How does a helical protein grip a surface where oily side chains lie among charges and exposed backbone? That is the problem posed by this site on a cupin domain-containing protein from Actinomyces. Its strands present valine, leucine and phenylalanine, while the neighbouring loops mix proline with glutamate and lysine.

Target sequence: MTISETTSSARDSSVHTGLSADFPMTTGEKKVREVVNNELLVVVEFVLGADQLIHEEEPSPMPTVLHVLEGTIRFFIDGIEHELSAGDVAYMATGARHGGRSVSAARFSLVGLKQGGASV

Starting minibinder, 82 residues: GSGLILEAYQLAVAAGNQPLVNFLARLSFTKQVSDDADALARRYEAEFERLARRYARTRRVRRLFRRVRRLLRRFFRRLRRR

In silico complex, binder last:
């Protein structure tokens, strides 16, 4: 993905394969990959090593779904801590303050809903 | 946090400016990857100015970009101090 590109159209489907192989979990490094960015939503995938900081007290600019794909994280949403493992899902409303720390090496995706104007 | 990106995002949404909406969404979701605040700021500020050159063609849209630019500069100034 390039920043200078016009975003993809939400009317066009896309398939993204090989993310685990292309974006392997690493010890001591945080990595992010933008998977989708169209007029309706953005999808990113995060990979981090064990015991790494996920930024704290960040207000979400849009409704956001977090899916844990691998490993375990401890994640605060509006001051309440949750331990989330593979298969677990969290939803953050617009303005929700969030952050945390990985427990193990972990992978999660974030899906942000750009047209959630009613939730501002 | 002060929610500077949230505020900028809300301005872009209210104006219906899809290029700014897309840019701010990317910034919000990817800013955590870098421990080098200067490199992050250079990258995103350069992309912001590319958007401004391409899209800020009327007085109304130039005013919007000016407001967002101020919020971004505050955000990166804060990030650099961390």
């Amino acid at each position: 993905m390039t920043i200078s590109e016009t975003t993809s159209s939400a009317r066009d489907s896309s398939v993204h394969t090989g993310l685990s192989a292309d974006f392997p979990m690493t010890t001591g490094e945080k990595k992010v990959r933008e998977v989708v960015n169209n007029e309706l939503l953005v999808v990113v995938e995060f990979v981090l090593g064990a015991d790494q900081l996920i930024h704290e007290e960040e207000p979400s600019p849009m409704p956001t779904v977090l899916h844990v794909l691998e490993g375990t994280i401890r994640f605060f949403i509006d001051g309440i801590e949750h331990e989330l493992s593979a298969g677990d899902v969290a939803y953050m409303a617009t303005g929700a303050r969030h952050g945390g720390r990985s427990v193990s090496a972990a992978r999660f995706s974030l899906v942000g809903l750009k047209q959630g104007g009613a939730s501002v | 946090g002060s929610g500077l990106i949230l505020e900028a995002y809300q301005l872009a949404v209210a104006a219906g400016n899809q290029p700014l909406v897309n840019f701010l969404a990317r910034l919000s979701f990817t800013k955590q990857v870098s421990d080098d605040a200067d490199a992050l700021a250079r990258r995103y500020e350069a992309e912001f100015e590319r958007l401004a050159r391409r899209y800020a063609r009327t007085r109304r849209v130039r005013r919007l970009f000016r407001r967002v630019r101020r919020l971004l500069r505050r955000f990166f100034r804060r990030l650099r101090r961390r």

The binder's second helix lies across the site, setting its F29 among target residues V42, V44, M62 and L110, with the first and third helices adding contacts. Each round tests a mutation on the best design so far, called the parent. All structures and changes in binding here come from computation rather than measurement.

Round 1. Would Q18K likely compromise the binder's hold on the target?

Prediction: Unlikely; the hold probably stays the same. Q18, in the second helix, rests against the target's E39 and hydrogen bonds to its backbone. Lysine finds no lasting partner despite that glutamate's opposite charge, and binder V21 loses touch with target K114. These contacts appear dispensable, and the parent stays.

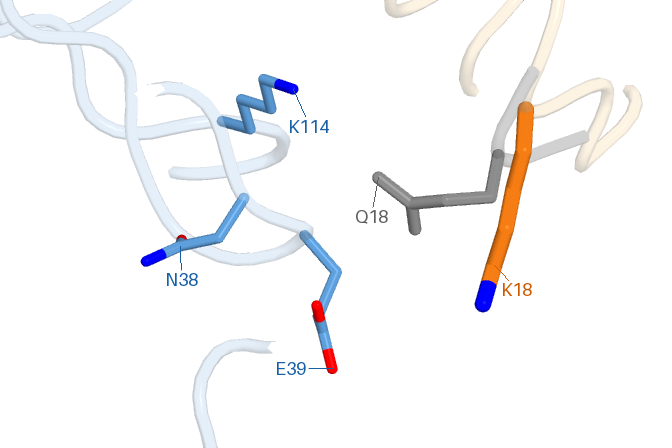
Q18K near target N38, E39 and K114, with the old side chain gray, the new one orange and target residues blue. These views use one predicted model apiece and draw its polar contacts as dashes; the description keeps to bonds found in a majority of the models.

Round 2. Can N22Y be regarded as beneficial for engagement of the target?

Prediction: No, it is expected to be inconsequential. This second-helix asparagine hydrogen bonds to target T7 and K114. Tyrosine instead lies against target T7, N37 and N38 and bonds to the backbone of E39, while binder Q18 and V21 lose some packing. Gains and losses may simply cancel.

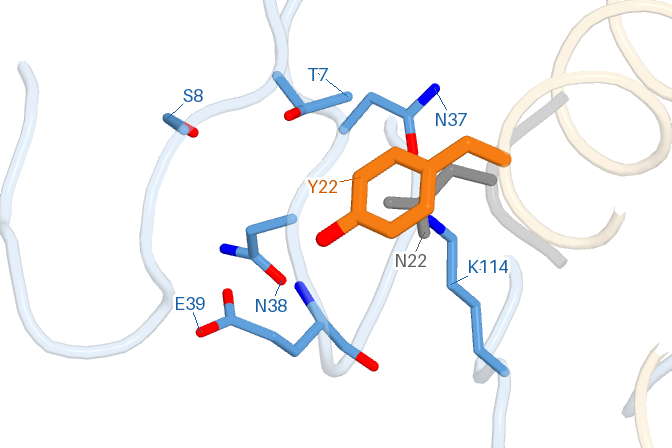
N22Y beside target T7, N37, N38, E39 and K114.

Round 3. Does the F23D variant still hold onto the target as well as before?

Prediction: No, it is modelled as holding on far less well. F23 has no persistent contact with the target, yet with aspartate there the binder cannot be placed reliably. Lost contacts do not explain this. Perhaps the ring supports the second helix within the binder's fold, which a short, charged side chain would do poorly.

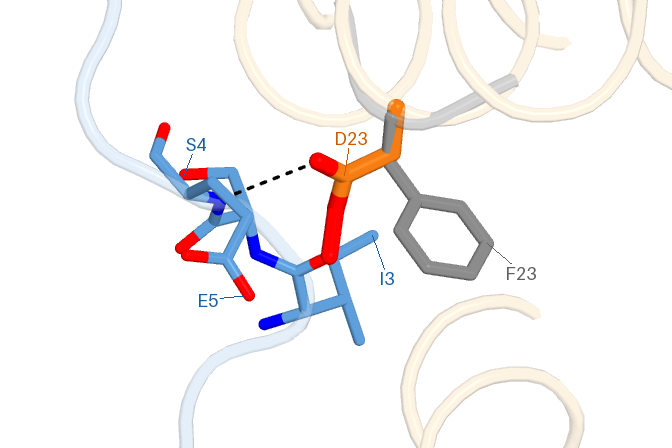
F23D with target I3, S4 and E5.

Round 4. What's the likely effect of L6E?

Prediction: Likely no real change. L6, in the first helix, leans on the target's loop residue P61. Glutamate reaches both P59 and P61, plausibly using its hydrocarbon stem. Binder Q10 gains a hydrogen bond to the target backbone as binder Y9 loses one, and some packing elsewhere falls away. The parent keeps leucine.

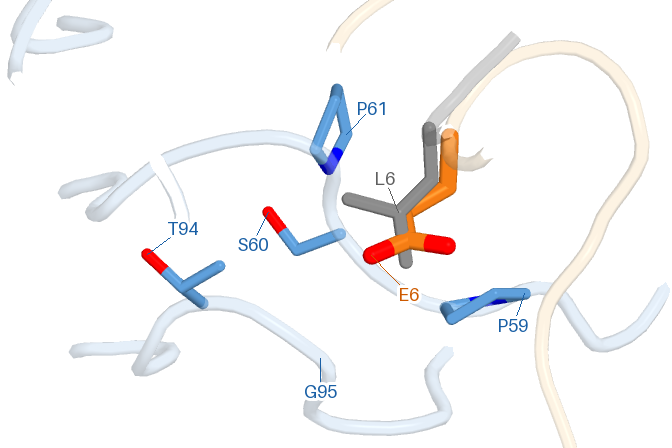
L6E beside target P59, S60 and P61.

Round 5. Is G1Y likely to be harmful to binding?

Prediction: No, likely neutral. The binder's first residue makes a backbone hydrogen bond to target R97. Tyrosine trades that for contact with target P59 and R97. Chain ends tend to be mobile, which may be why a whole added ring earns nothing here.

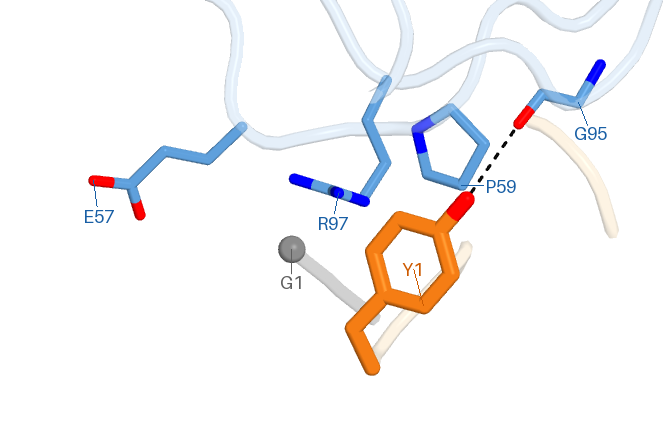
G1Y near target P59 and R97, with the old binder laid onto the new pose.

Round 6. Would L6D likely compromise the binder's hold?

Prediction: Yes, likely by a large margin. Where leucine meets target P61, aspartate meets P59 and P61, just as the tolerated glutamate does. Elsewhere, backbone hydrogen bonds shift, and binder V21 and N22 lose their packing against target K114 and T7. Charge alone cannot be the explanation. Aspartate may suffer because it holds that charge close to the backbone and is a poor helix former.

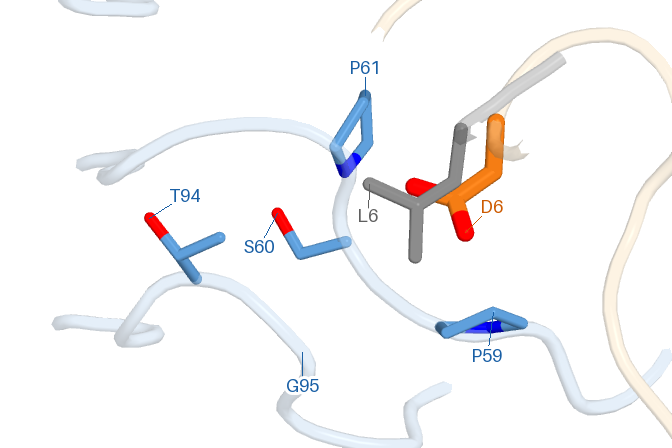
L6D beside target P59, P61 and T94.

Round 7. Can Y55I be regarded as beneficial for engaging the target?

Prediction: No, it is computed to be detrimental. Neither tyrosine nor isoleucine at this third-helix position keeps any contact with the target, so the interface offers no explanation. The smaller, branched side chain might support the binder's own structure less well.

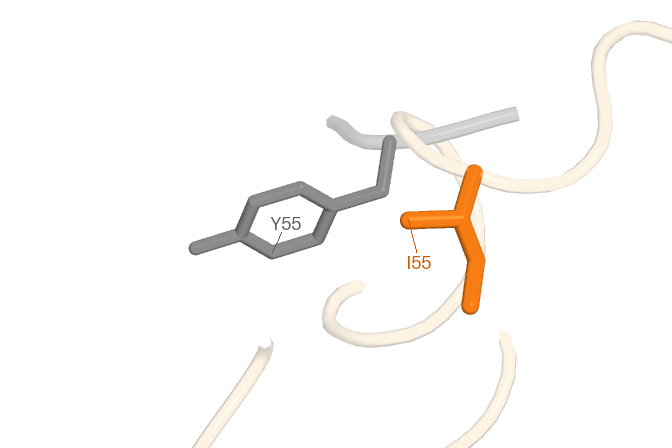
Y55I, with the old binder laid onto the new pose and no target residue close enough to draw.

Round 8. Does the E47R variant hold onto the target as well as its parent?

Prediction: Yes, probably just as well. E47, in the third helix, touches target I3 and hydrogen bonds to the backbone of S4. Arginine swaps these for a salt bridge with target E5, which binder R50 also joins. Either charge seems able to find a partner in this stretch, and the parent is unchanged.

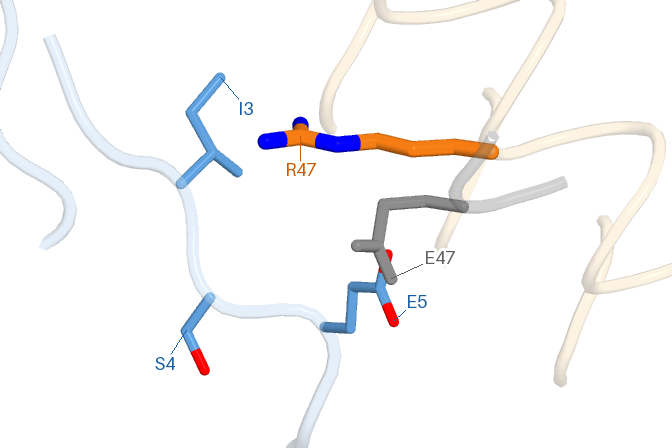
E47R alongside target I3, S4 and E5.

Round 9. What's the likely effect of R26W?

Prediction: Binding likely stays about level. The second helix gives up its salt bridge to target E34, and tryptophan settles against target I3. Among other shifts, binder V13 meets target Q115 and binder R50 pairs with target E5. The new contacts may compensate for the lost charge pair, but arginine stays in the parent.

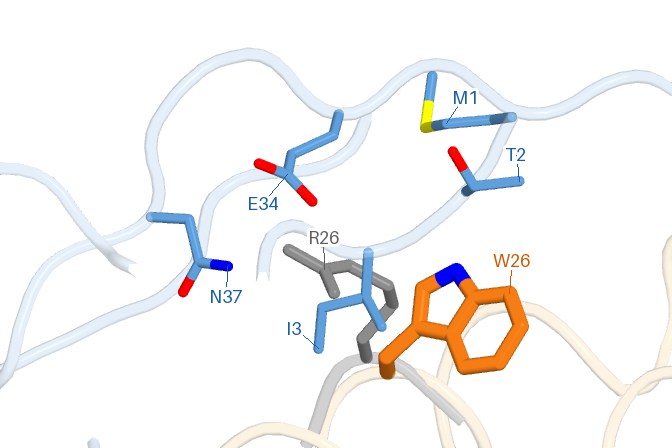
R26W near target I3, E34 and N37.

Round 10. Is L6T likely to harm binding?

Prediction: No, it is likely neutral. Threonine retains leucine's contact with target P61, adds P59 and hydrogen bonds to that proline's backbone, while binder S28 slips away from P61. With leucine, glutamate and threonine all comparable, the trouble at position 6 looks specific to aspartate among the residues tried.

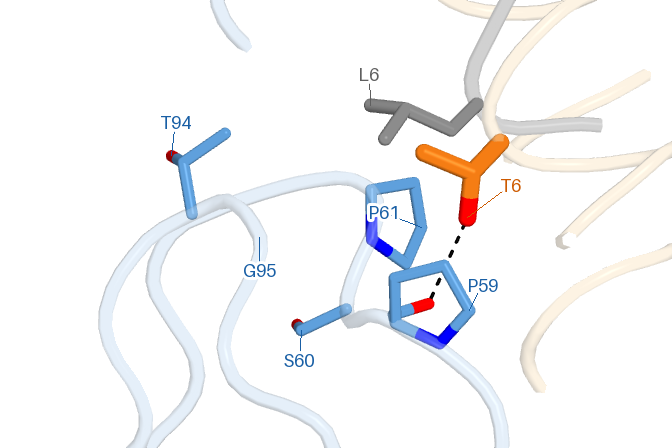
L6T next to target P59, S60 and P61.

Round 11. Would R50Y likely loosen the binder's hold?

Prediction: Unlikely; the hold is probably unaltered. Neither the parent's arginine nor the new tyrosine engages the target consistently from this spot on the third helix. Binder N22 exchanges packing against target T7 for a backbone hydrogen bond to N37, apparently an even trade.

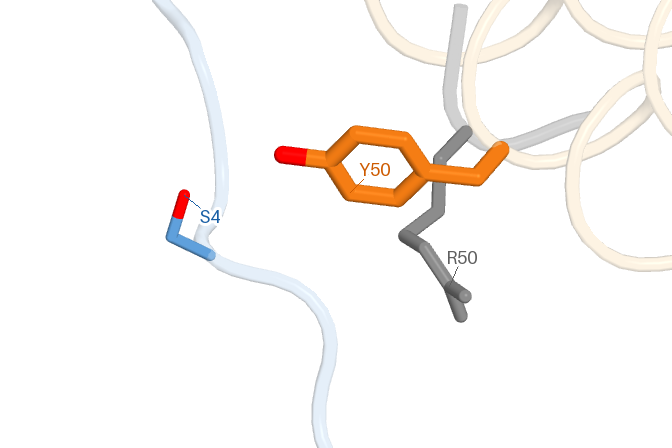
R50Y with target S4.

Round 12. Can L4F be regarded as beneficial for engagement of the target?

Prediction: Yes, it is expected to be beneficial. Leucine at this first-helix position has no regular target partner, and phenylalanine only grazes target E58. So faint a contact hardly explains the gain, though the larger ring could help seat the helix within the binder. L4F is carried forward as the new parent.

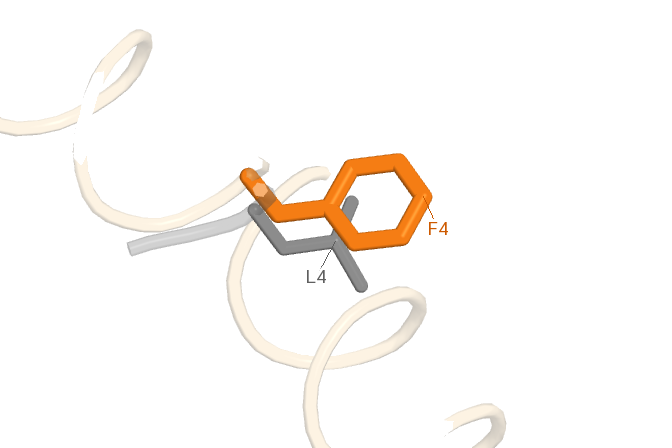
L4F, with no target residue near enough to be drawn.

Round 13. Does the R26V variant still hold on as well as before?

Prediction: No, its computed hold is weaker. In this parent, R26 forms the salt bridge with target E34, lies against I3 and hydrogen bonds to the backbone of T6. Valine merely brushes target I3, E34 and N37, and extra packing elsewhere does not make up the difference. Since tryptophan is tolerated on the earlier parent, reach may matter more here than charge.

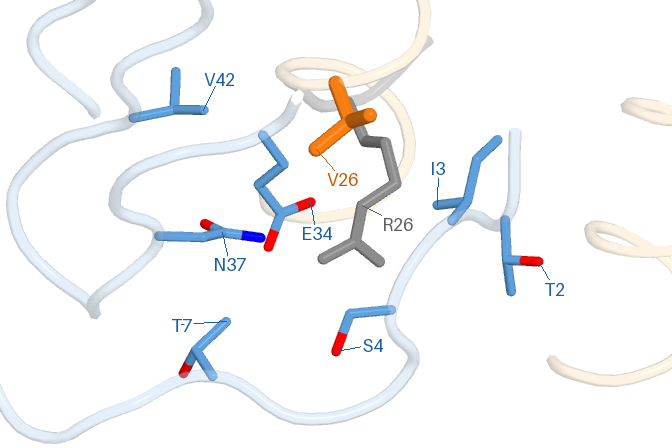
R26V among target I3, T7, E34 and N37.

Round 14. What's the likely effect of Q32L?

Prediction: Likely a gain in binding. Near the end of the second helix, glutamine lies against target F46 and H55. Leucine instead nestles against target I54 and H98, and its backbone hydrogen bonds to that of H55. Binder A25 and F29 gain contacts with target M62 and V111, although binder V33 loses some. A nonpolar side chain plausibly suits these surroundings, avoiding the cost of taking an amide out of water. The parent becomes L4F+Q32L.

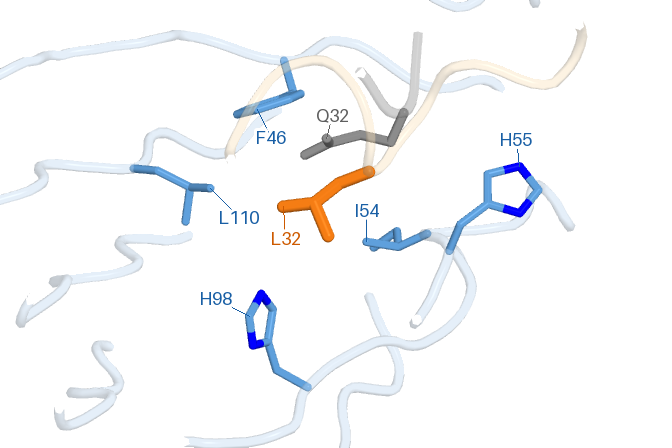
Q32L among target F46, I54, H55, H98 and L110.

Round 15. Is L32W likely to be harmful to binding?

Prediction: Yes, likely harmful. Tryptophan touches more of the target than leucine, extending to F46, F75, F108 and L110. However, the backbone hydrogen bond with target H55 disappears, as do those from binder F4 and I5 to target E58. The bulky ring may fill the pocket at the price of shifting the binder. Leucine is retained.

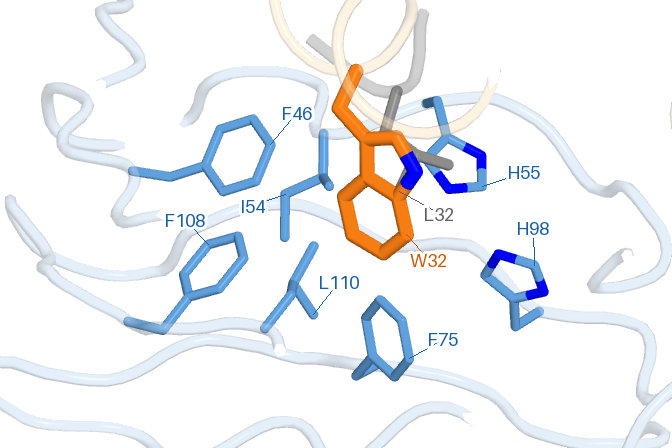
L32W with target F46, I54, H55, F75, H98, F108 and L110.

Round 16. Would L51V likely compromise the hold on the target?

Prediction: Unlikely; it probably stays the same. L51, in the third helix, only skims target E5, and the shorter valine has no lasting contact. There seems little to lose at the interface, and the parent stands.

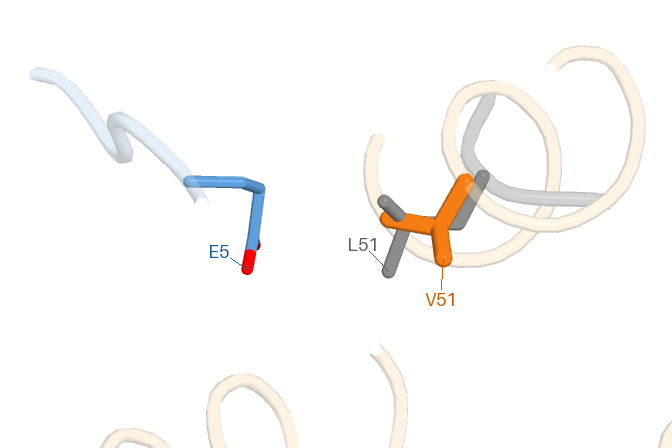
L51V near target E5.

Round 17. Can T30F be regarded as beneficial for engaging the target?

Prediction: Yes, a benefit is expected. From the second helix, threonine reaches only target V32. Phenylalanine spreads across target V32, E34 and V44, and binder V33 regains contact with V32, while binder R43 parts from target I3. The broad ring probably covers nonpolar strand surface that a small polar residue leaves open. T30F is kept.

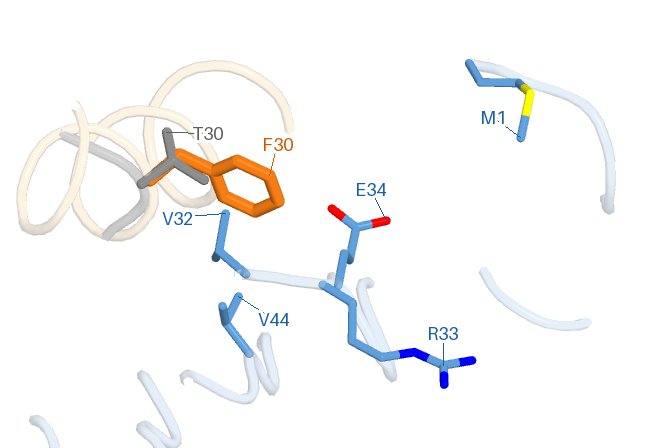
T30F beside target V32, R33, E34 and V44.

The best design overall is L4F+T30F+Q32L, which ranks far above the start in predicted binding and has a confidently modelled interface.

Final sequence: GSGFILEAYQLAVAAGNQPLVNFLARLSFFKLVSDDADALARRYEAEFERLARRYARTRRVRRLFRRVRRLLRRFFRRLRRR

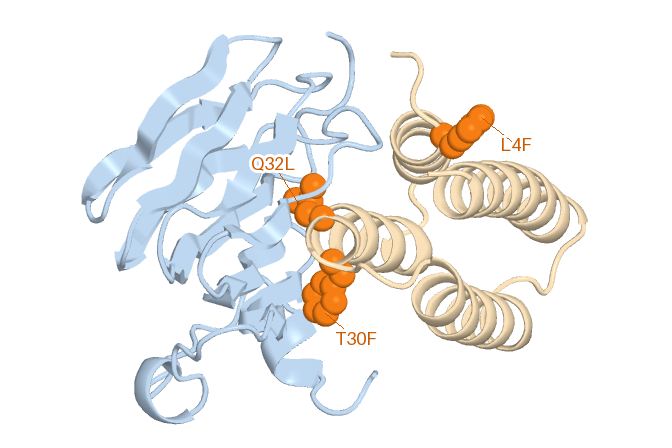
The whole final complex, with the target pale blue, the binder pale orange and the L4F, T30F and Q32L side chains as orange spheres.

So what does this target want? The predictions favor a nonpolar face on the binder's second helix, laid against the target's strands. Binder F29 sits at its centre, accompanied by A25 and V33, an aromatic ring at position 30 and a medium-sized hydrophobic residue at 32 whose backbone can pair with target H55. Position 26 does better with a long side chain, such as arginine reaching target E34.

On the first helix, the predictions favor phenylalanine at position 4, while L6 and Y9 cover the target loop around P61. Polar contacts border this core in the final model: binder D35 pairs with target K30, and binder R78 and R82 with target E58 and E57. Like F29, these three are never mutated, so their value is inferred from the structure alone. The substitutions tried at binder positions 1, 18, 22, 47, 50 and 51 make little predicted difference.

The predictions argue against aspartate at binder position 6, a short valine at 26 and an oversized tryptophan at 32, however much surface it touches. They also favor keeping the binder's F23 and Y55, aromatic residues that appear to matter even without a lasting target contact.